# Reading a nanobody interface with a FLYWCH domain

The starting design is a nanobody (VHH) modelled against a FLYWCH-type domain-containing protein from butterflies (Papilionoidea). All structures and binding effects here come from computed complexes, not from measurements.

Target sequence, possibly a single domain: MNDDGEANFIPTRKGSMLLVHNGYAFRLKNKLAYGKKQWYCTSRMKTGCHVDVTTVIHRHQNIVNRVRNTHNHPPPGFYRRTDGSFKIV

Starting nanobody: EVQLVESGGGLVQPGGSLRLSCAASGRISSSQFVAWFRQAPGQEREFVAGISWSGGLTLYADSVRGRFTNSRDNSKNTLYLQMNSLRAEDTAVYYCAADNGSDEAIGTRTSDFAYWGQGTLVTVSS

The predicted pose of the binder on its target:
């Protein structure tokens, strides 16, 4: 069973990180006060997916605080490249 | 502390299938990432597939894309690797491993993993 607030982070080729929650990937959009962050689904441009996620810091861990909207696509696959970064298909 | 024991290895013909199991004793926390590595003779261990223990993230090496499926059963404290369409280059000792459950980015190098099983041999040969 998935954790309601689970947040995992994977590196991209550009040195930034993506958030993974319930099998979906999100790119950082806004940094807010007190460590709160807003993340947009990586499929926003491809499928018009407008899901966003807000994370907060709780007990020194990032957790998902809120998910808005519903994905219009299935969860992507995550595949490791030789350099240790991931591609999302 | 967690202890990991792999099973399910054996001899199989090319194109065949095997299912590997990794039984954990002790607690695996939902923040831990648990993975399969493999090591062919004369080569370094390489990442094959991994899953966050919560089930929210599943990763595969590109070389096994579409052929291997990783899963876990929290009630049995067990990680599975279903290997289909096996090829001679899949011959290796397969290891189960777990990290320490950091909230940093997930790592897939051997140095990122603290706990290791002793391995199970898979041989793909005619």
């Amino acid at each position: 069973m998935n954790d309601d607030g689970e947040a995992n982070f994977i590196p991209t080729r550009k040195g930034s990180m993506l958030l993974v929650h319930n099998g979906y990937a999100f790119r950082l959009k806004n940094k807010l006060a007190y460590g709160k962050k807003q993340w947009y689904c990586t499929s926003r441009m491809k499928t018009g997916c407008h899901v966003d996620v807000t994370t907060v810091i709780h007990r020194h861990q990032n957790i998902v605080n809120r998910v808005r909207n519903t994905h219009n696509h299935p969860p992507p696959g995550f595949y490791r490249r030789t350099d240790g970064s991931f591609k999302i298909v | 502390e967690v202890q990991l024991v792999e099973s399910g290895g054996g001899l199989v013909q090319p194109g065949g299938s095997l299912r590997l199991s990794c039984a954990a004793s002790g607690r695996i926390s939902s923040s831990q990432f648990v993975a399969w590595f493999r090591q062919a003779p004369g080569q370094e261990r390489e990442f094959v597939a991994g899953i966050s223990w919560s089930g929210g993230l599943t990763l595969y090496a590109d070389s096994v894309r579409g052929r291997f499926t990783n899963s876990r059963d929290n009630s049995k404290n067990t990680l599975y690797l279903q290997m289909n369409s096996l090829r001679a280059e899949d011959t290796a000792v397969y290891y189960c491993a777990a990290d320490n459950g950091s909230d940093e980015a997930i790592g897939t190098r051997t140095s990122d993993f603290a706990y290791w099983g002793q391995g199970t041999l898979v041989t793909v040969s005619s």

Numbering is sequential along each chain, rather than by an antibody scheme. Residues belong to the nanobody unless marked as the target's.

In CDR2, L57 and L59 cover a hydrophobic patch formed by target V20, F78 and F86. Framework residues Y60 and D62 hydrogen-bond to the target backbone around F78 and R80, while I106 in CDR3 pairs with the backbone of target F9. Each trial modifies the working design, the best so far, and is compared with it.

## 1. S54T + G55S

In CDR2, S54 hydrogen-bonds to target E6, and G55 has no steady partner. The calculation strongly disfavors the pair, yielding no reliable pose. The turn may need glycine's flexibility, but neither substitution is tested alone.

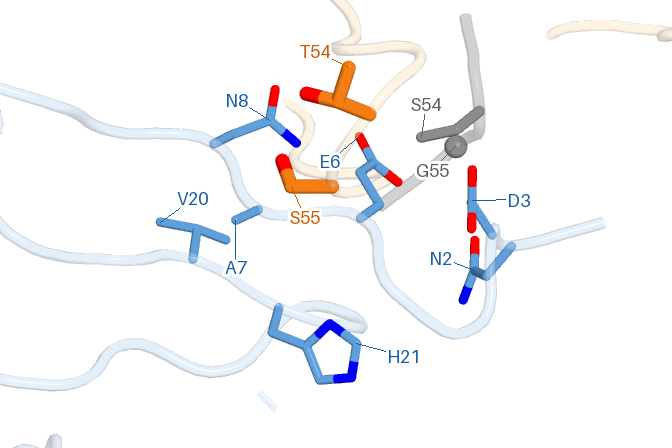
S54T + G55S overlaid on the earlier pose near target E6 and N8, with old side chains gray, new ones orange and target residues blue. These views use one predicted model apiece and draw its polar contacts as dashes; a bond that most other predictions lack is treated as absent in the text.

## 2. E104R + A105V

In CDR3, E104 only grazes target F9, while A105 rests against target F9 and M17. These substitutions are predicted to improve binding greatly, and both enter the working design.

R104 forms a salt bridge with target E6, a backbone hydrogen bond with target F9 and a hydrogen bond to target Q61. V105 stays against target M17. Replacing a negative charge with a positive one beside the target's acidic N-terminal stretch plausibly helps, although valine may contribute too.

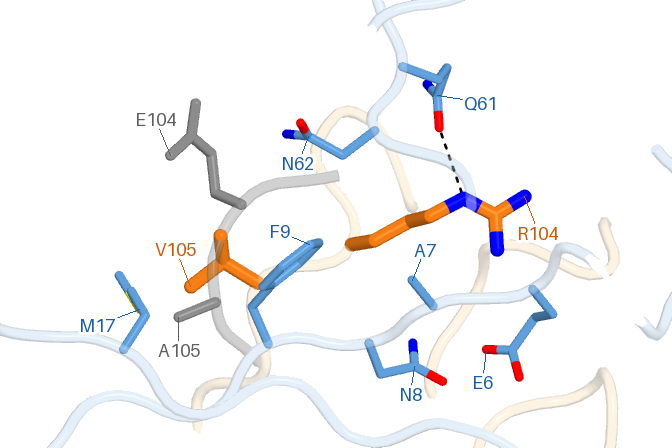
E104R + A105V near target E6, F9, M17 and Q61, with the old binder overlaid on the new pose.

## 3. R104I + V105I

Isoleucine replaces both R104, the partner of target E6, and V105, which touches target M17. The change is predicted to destabilize the complex severely. The nanobody sits differently, with I104 bonded to the backbone of target R80 and I105 against target Y79 and V89. Arginine's polar contacts may have helped set the earlier orientation.

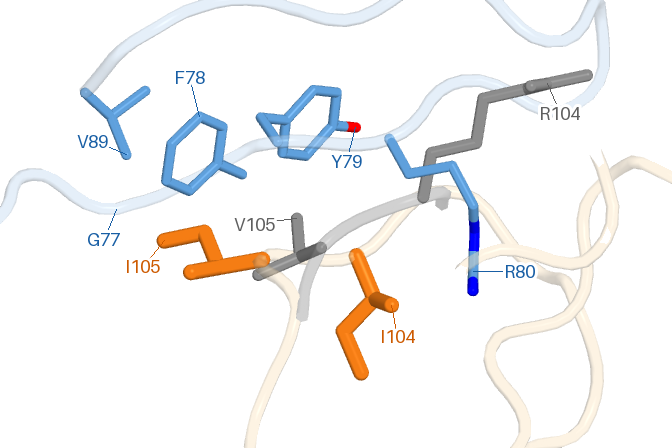
R104I + V105I near target Y79, R80 and V89, with the old binder overlaid on the new pose.

## 4. L59F + V105I

L59 lies against target F78, Y79 and F86, and V105 against target M17. The pair is predicted to impair binding. F59 trades target Y79 for I10, I105 keeps the same partner, and G56 loses its backbone hydrogen bond to target G23. The rigid ring may displace CDR2.

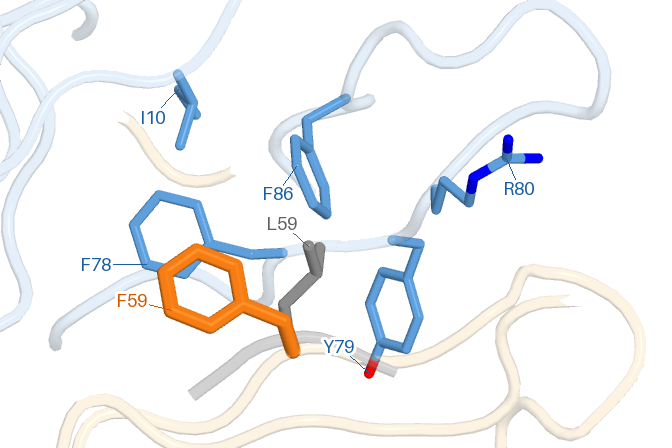
L59F among target I10, F78 and F86.

## 5. L59F + I106F

The same substitution on the hydrophobic patch now accompanies one at I106, whose side chain touches target N8 and I10. This combination is disfavored by the calculation. F106 keeps its backbone bond and its contact with target N8, but leaves target I10, which F59 now reaches. L59F is common to this trial and the previous one, so it falls under suspicion without being isolated.

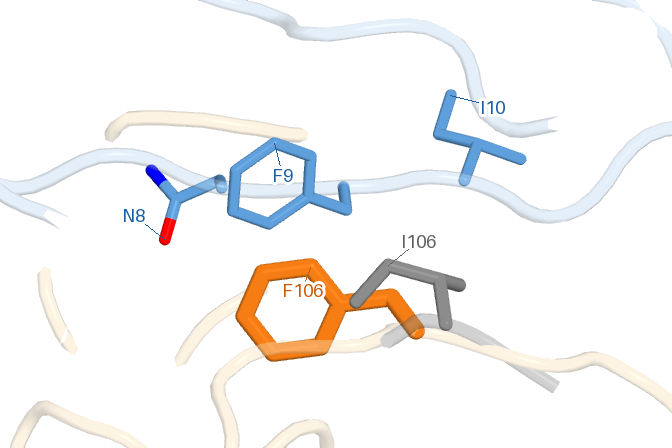
I106F beside target N8, F9 and I10.

## 6. T58W + T108Y

T58 in CDR2 skims target F78, while T108 in CDR3 hydrogen-bonds to target R80 and touches target F86. Together the substitutions are predicted to destabilize the complex. W58 gains no contact for its bulk. Y108 lies against target R80 and G84 without the hydrogen bond, and framework F47 loses touch with target R80. Disturbing that arginine's surroundings is a plausible cost.

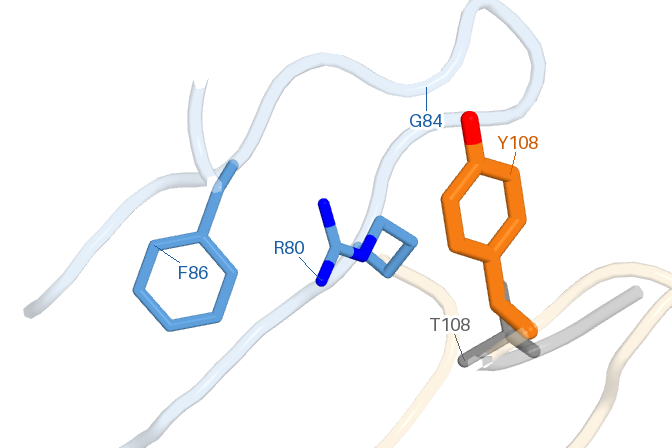
T108Y beside target R80, G84 and F86.

## 7. S31F + I106F

S31 in CDR1 has no steady target contact, whereas I106 lies along target N8, F9 and I10. The calculation favors this pair, and both substitutions are carried forward.

F31 still lacks a steady partner, and F106 behaves as in trial 5. Among other shifts, L57 and L59 reach target I10 and D62 meets target Y79, so repacking may explain the gain. The bond from G56 to target G23 disappears here too, suggesting it is dispensable. The contacts reveal no role for F31.

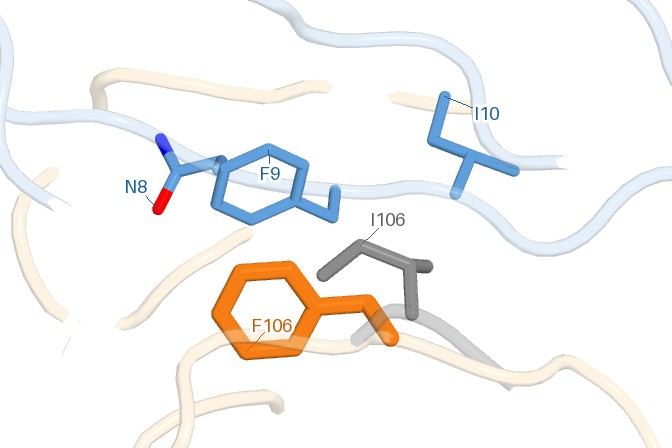
I106F alongside target N8, F9 and I10.

## 8. S54P + L59I

S54 hydrogen-bonds to target E6, and L59 now contacts target I10, F78 and F86. Binding is predicted to improve, so the working design takes both substitutions.

P54 gives up the hydrogen bond and merely brushes target N8. I59 retains target I10 and F86, while L57 regains target F78. Proline may stiffen the turn, or isoleucine may share the patch better with L57. Losing serine's hydrogen bond therefore seems insufficient to explain trial 1.

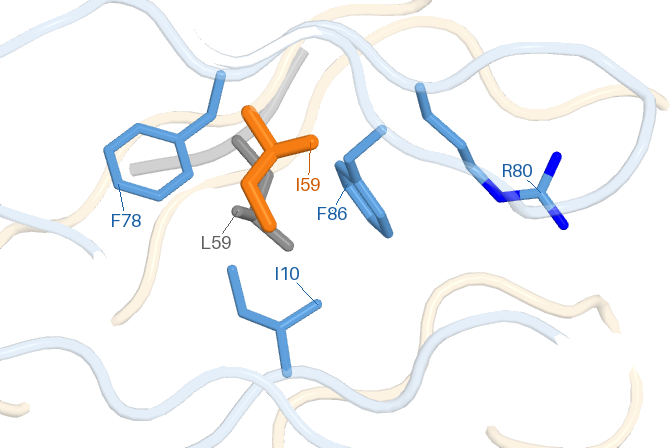
L59I among target I10, F78 and F86.

## 9. S102V + F106M

In CDR3, S102 makes no lasting contact, while F106 touches target N8 and pairs with the backbone of target F9. The substitutions are predicted to impair binding sharply, and no dependable pose emerges. An altered loop shape is conceivable, but there are no contacts to show the cause.

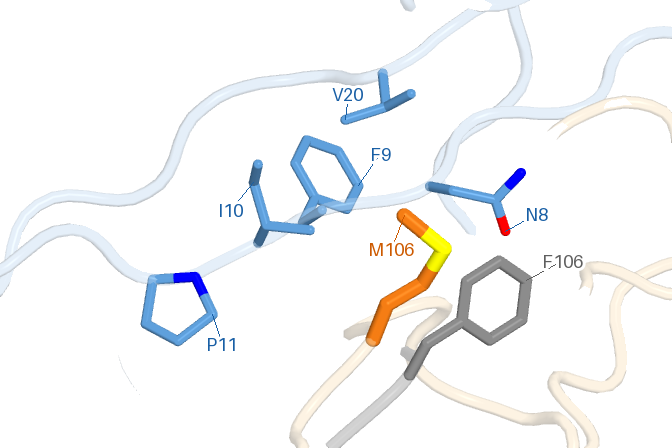
F106M near target N8, F9 and I10.

## 10. L57F + I59E

L57 covers target I10, V20 and F78, and I59 covers target I10 and F86. This variant is strongly disfavored by the calculation and cannot be placed with confidence. Burying glutamate's charge among nonpolar groups is probably costly, and phenylalanine may add crowding.

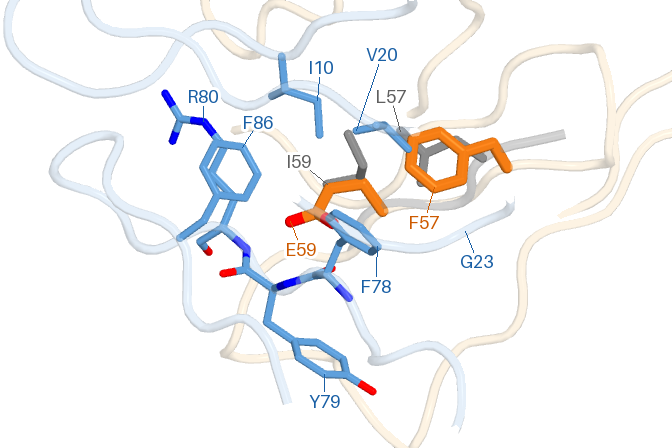
L57F + I59E overlaid on the earlier pose near target I10, V20, F78 and F86.

## 11. I59L + R104G

I59 sits on the hydrophobic patch. By now R104 forms a salt bridge with target D4 and hydrogen-bonds to target E6, N8 and F9. The pair is predicted to destabilize the complex greatly, leaving the pose uncertain. Earlier working designs accommodated L59, so removing arginine's side chain is the likelier cause.

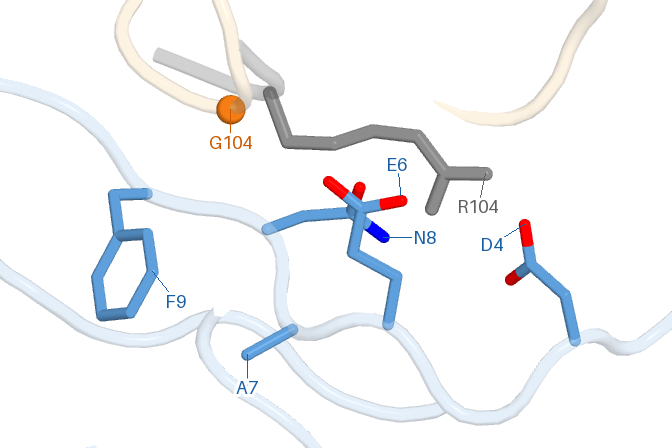
R104G overlaid on the earlier pose near target D4, E6 and N8.

## 12. L57W + T58V

L57 nestles among target I10, V20 and F78, while T58 has only glancing contact with target F78. The calculation heavily disfavors the change and finds no trustworthy pose. Tryptophan may be too large here, consistent with L57F in trial 10, though neither aromatic is tested alone.

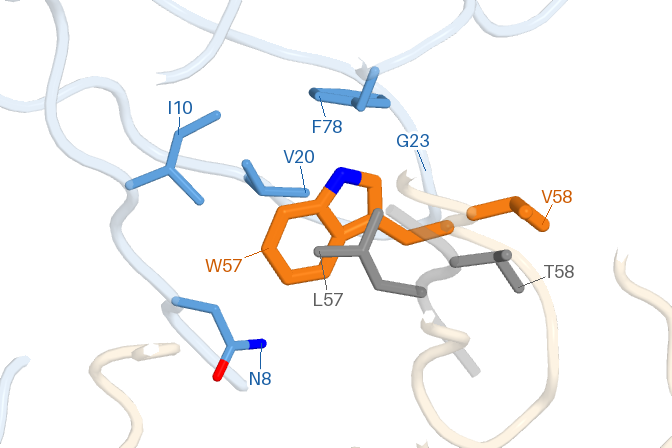
L57W + T58V near target I10, V20 and F78.

## 13. R104D + R109L

R104 pairs with target D4, and R109, also in CDR3, lightly touches target R80. Replacing them is predicted to impair binding severely, with no convincing pose. Aspartate would face acidic target D4 and E6, making repulsion likely, but losing R109 could also matter.

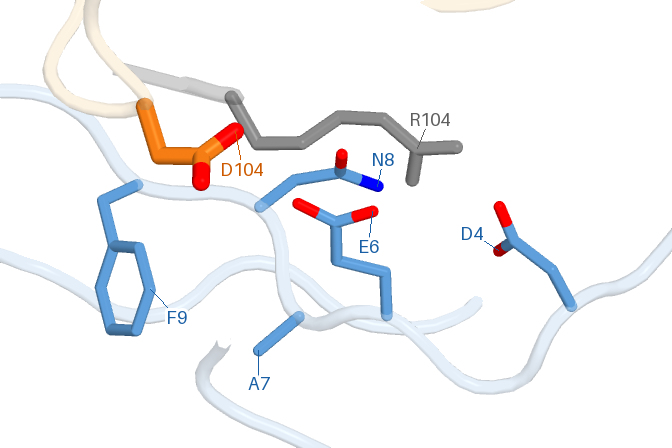
R104D overlaid on the earlier pose near target D4 and E6.

## 14. G55L + I59L

G55 grazes target N8, and I59 contacts target I10 and F86. This pair is predicted to destabilize the complex strongly, and its placement is unresolved. Since leucine has fitted at position 59 before, the result echoes trial 1: the CDR2 turn may not accept a side chain at position 55.

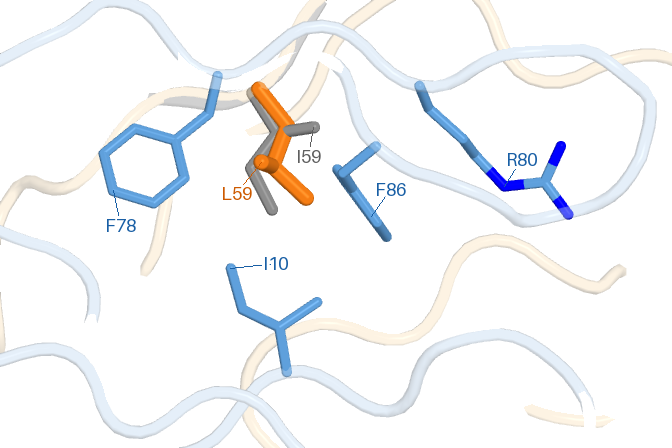
I59L overlaid on the earlier pose near target I10, F78 and F86.

## 15. I59L + R104E

I59 touches target I10 and F86, while R104 reaches along the target from D4 to F9. The calculation disfavors these substitutions by a wide margin and gives no reliable pose. Both restore starting residues, and glutamate probably replaces attraction to the acidic loop with repulsion.

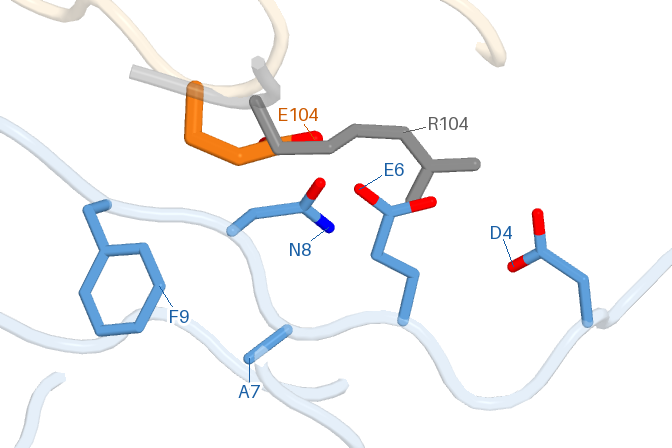
R104E overlaid on the earlier pose near target D4, E6 and N8.

## 16. I59S + G107A

I59 rests on target I10 and F86, and G107 in CDR3 just reaches target P11. The change is predicted to impair binding greatly, with no well-defined pose. Serine would cover less of the hydrophobic patch, and alanine may strain the loop, but their effects cannot be separated.

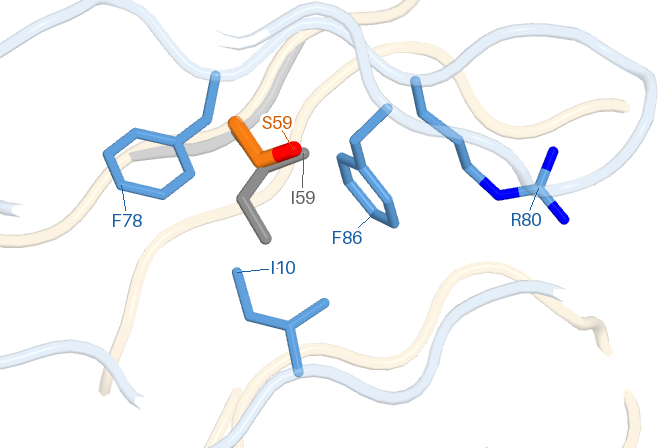
I59S overlaid on the earlier pose near target I10 and F86.

## What this target wants from a binder

The best design is the one from trial 8, carrying S31F + S54P + L59I + E104R + A105V + I106F. Its interface is confidently modelled, and it is predicted to bind far better than the start.

Final nanobody: EVQLVESGGGLVQPGGSLRLSCAASGRISSFQFVAWFRQAPGQEREFVAGISWPGGLTIYADSVRGRFTNSRDNSKNTLYLQMNSLRAEDTAVYYCAADNGSDRVFGTRTSDFAYWGQGTLVTVSS

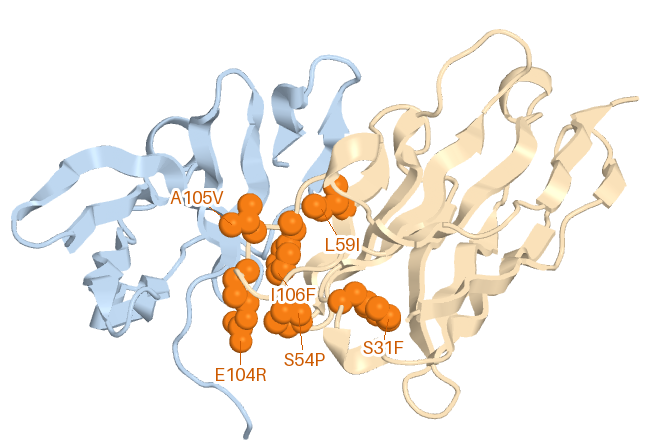
The whole final complex, with the target pale blue, the binder pale orange and side chains that differ from the start as orange spheres.

The predictions favor backbone pairing at two target strands: Y60 and D62 with target F78 and R80, and positions 104 and 106 with target F9. In CDR3, they favor arginine at 104 facing the acidic loop, valine at 105 against target F9, P11 and M17, and a hydrophobic residue at 106, phenylalanine in the best design. Small, polar T108 joins framework F47 at target R80. In CDR2, they favor medium aliphatic side chains, L57 and I59, over target I10, V20, F78 and F86, and they accept proline at 54.

Disfavored designs put aromatics at 57, 59 or 108, put polar or charged groups at 59, remove R104, or replace G55 or G107. Because every trial changes two residues, these preferences are inferences from combinations.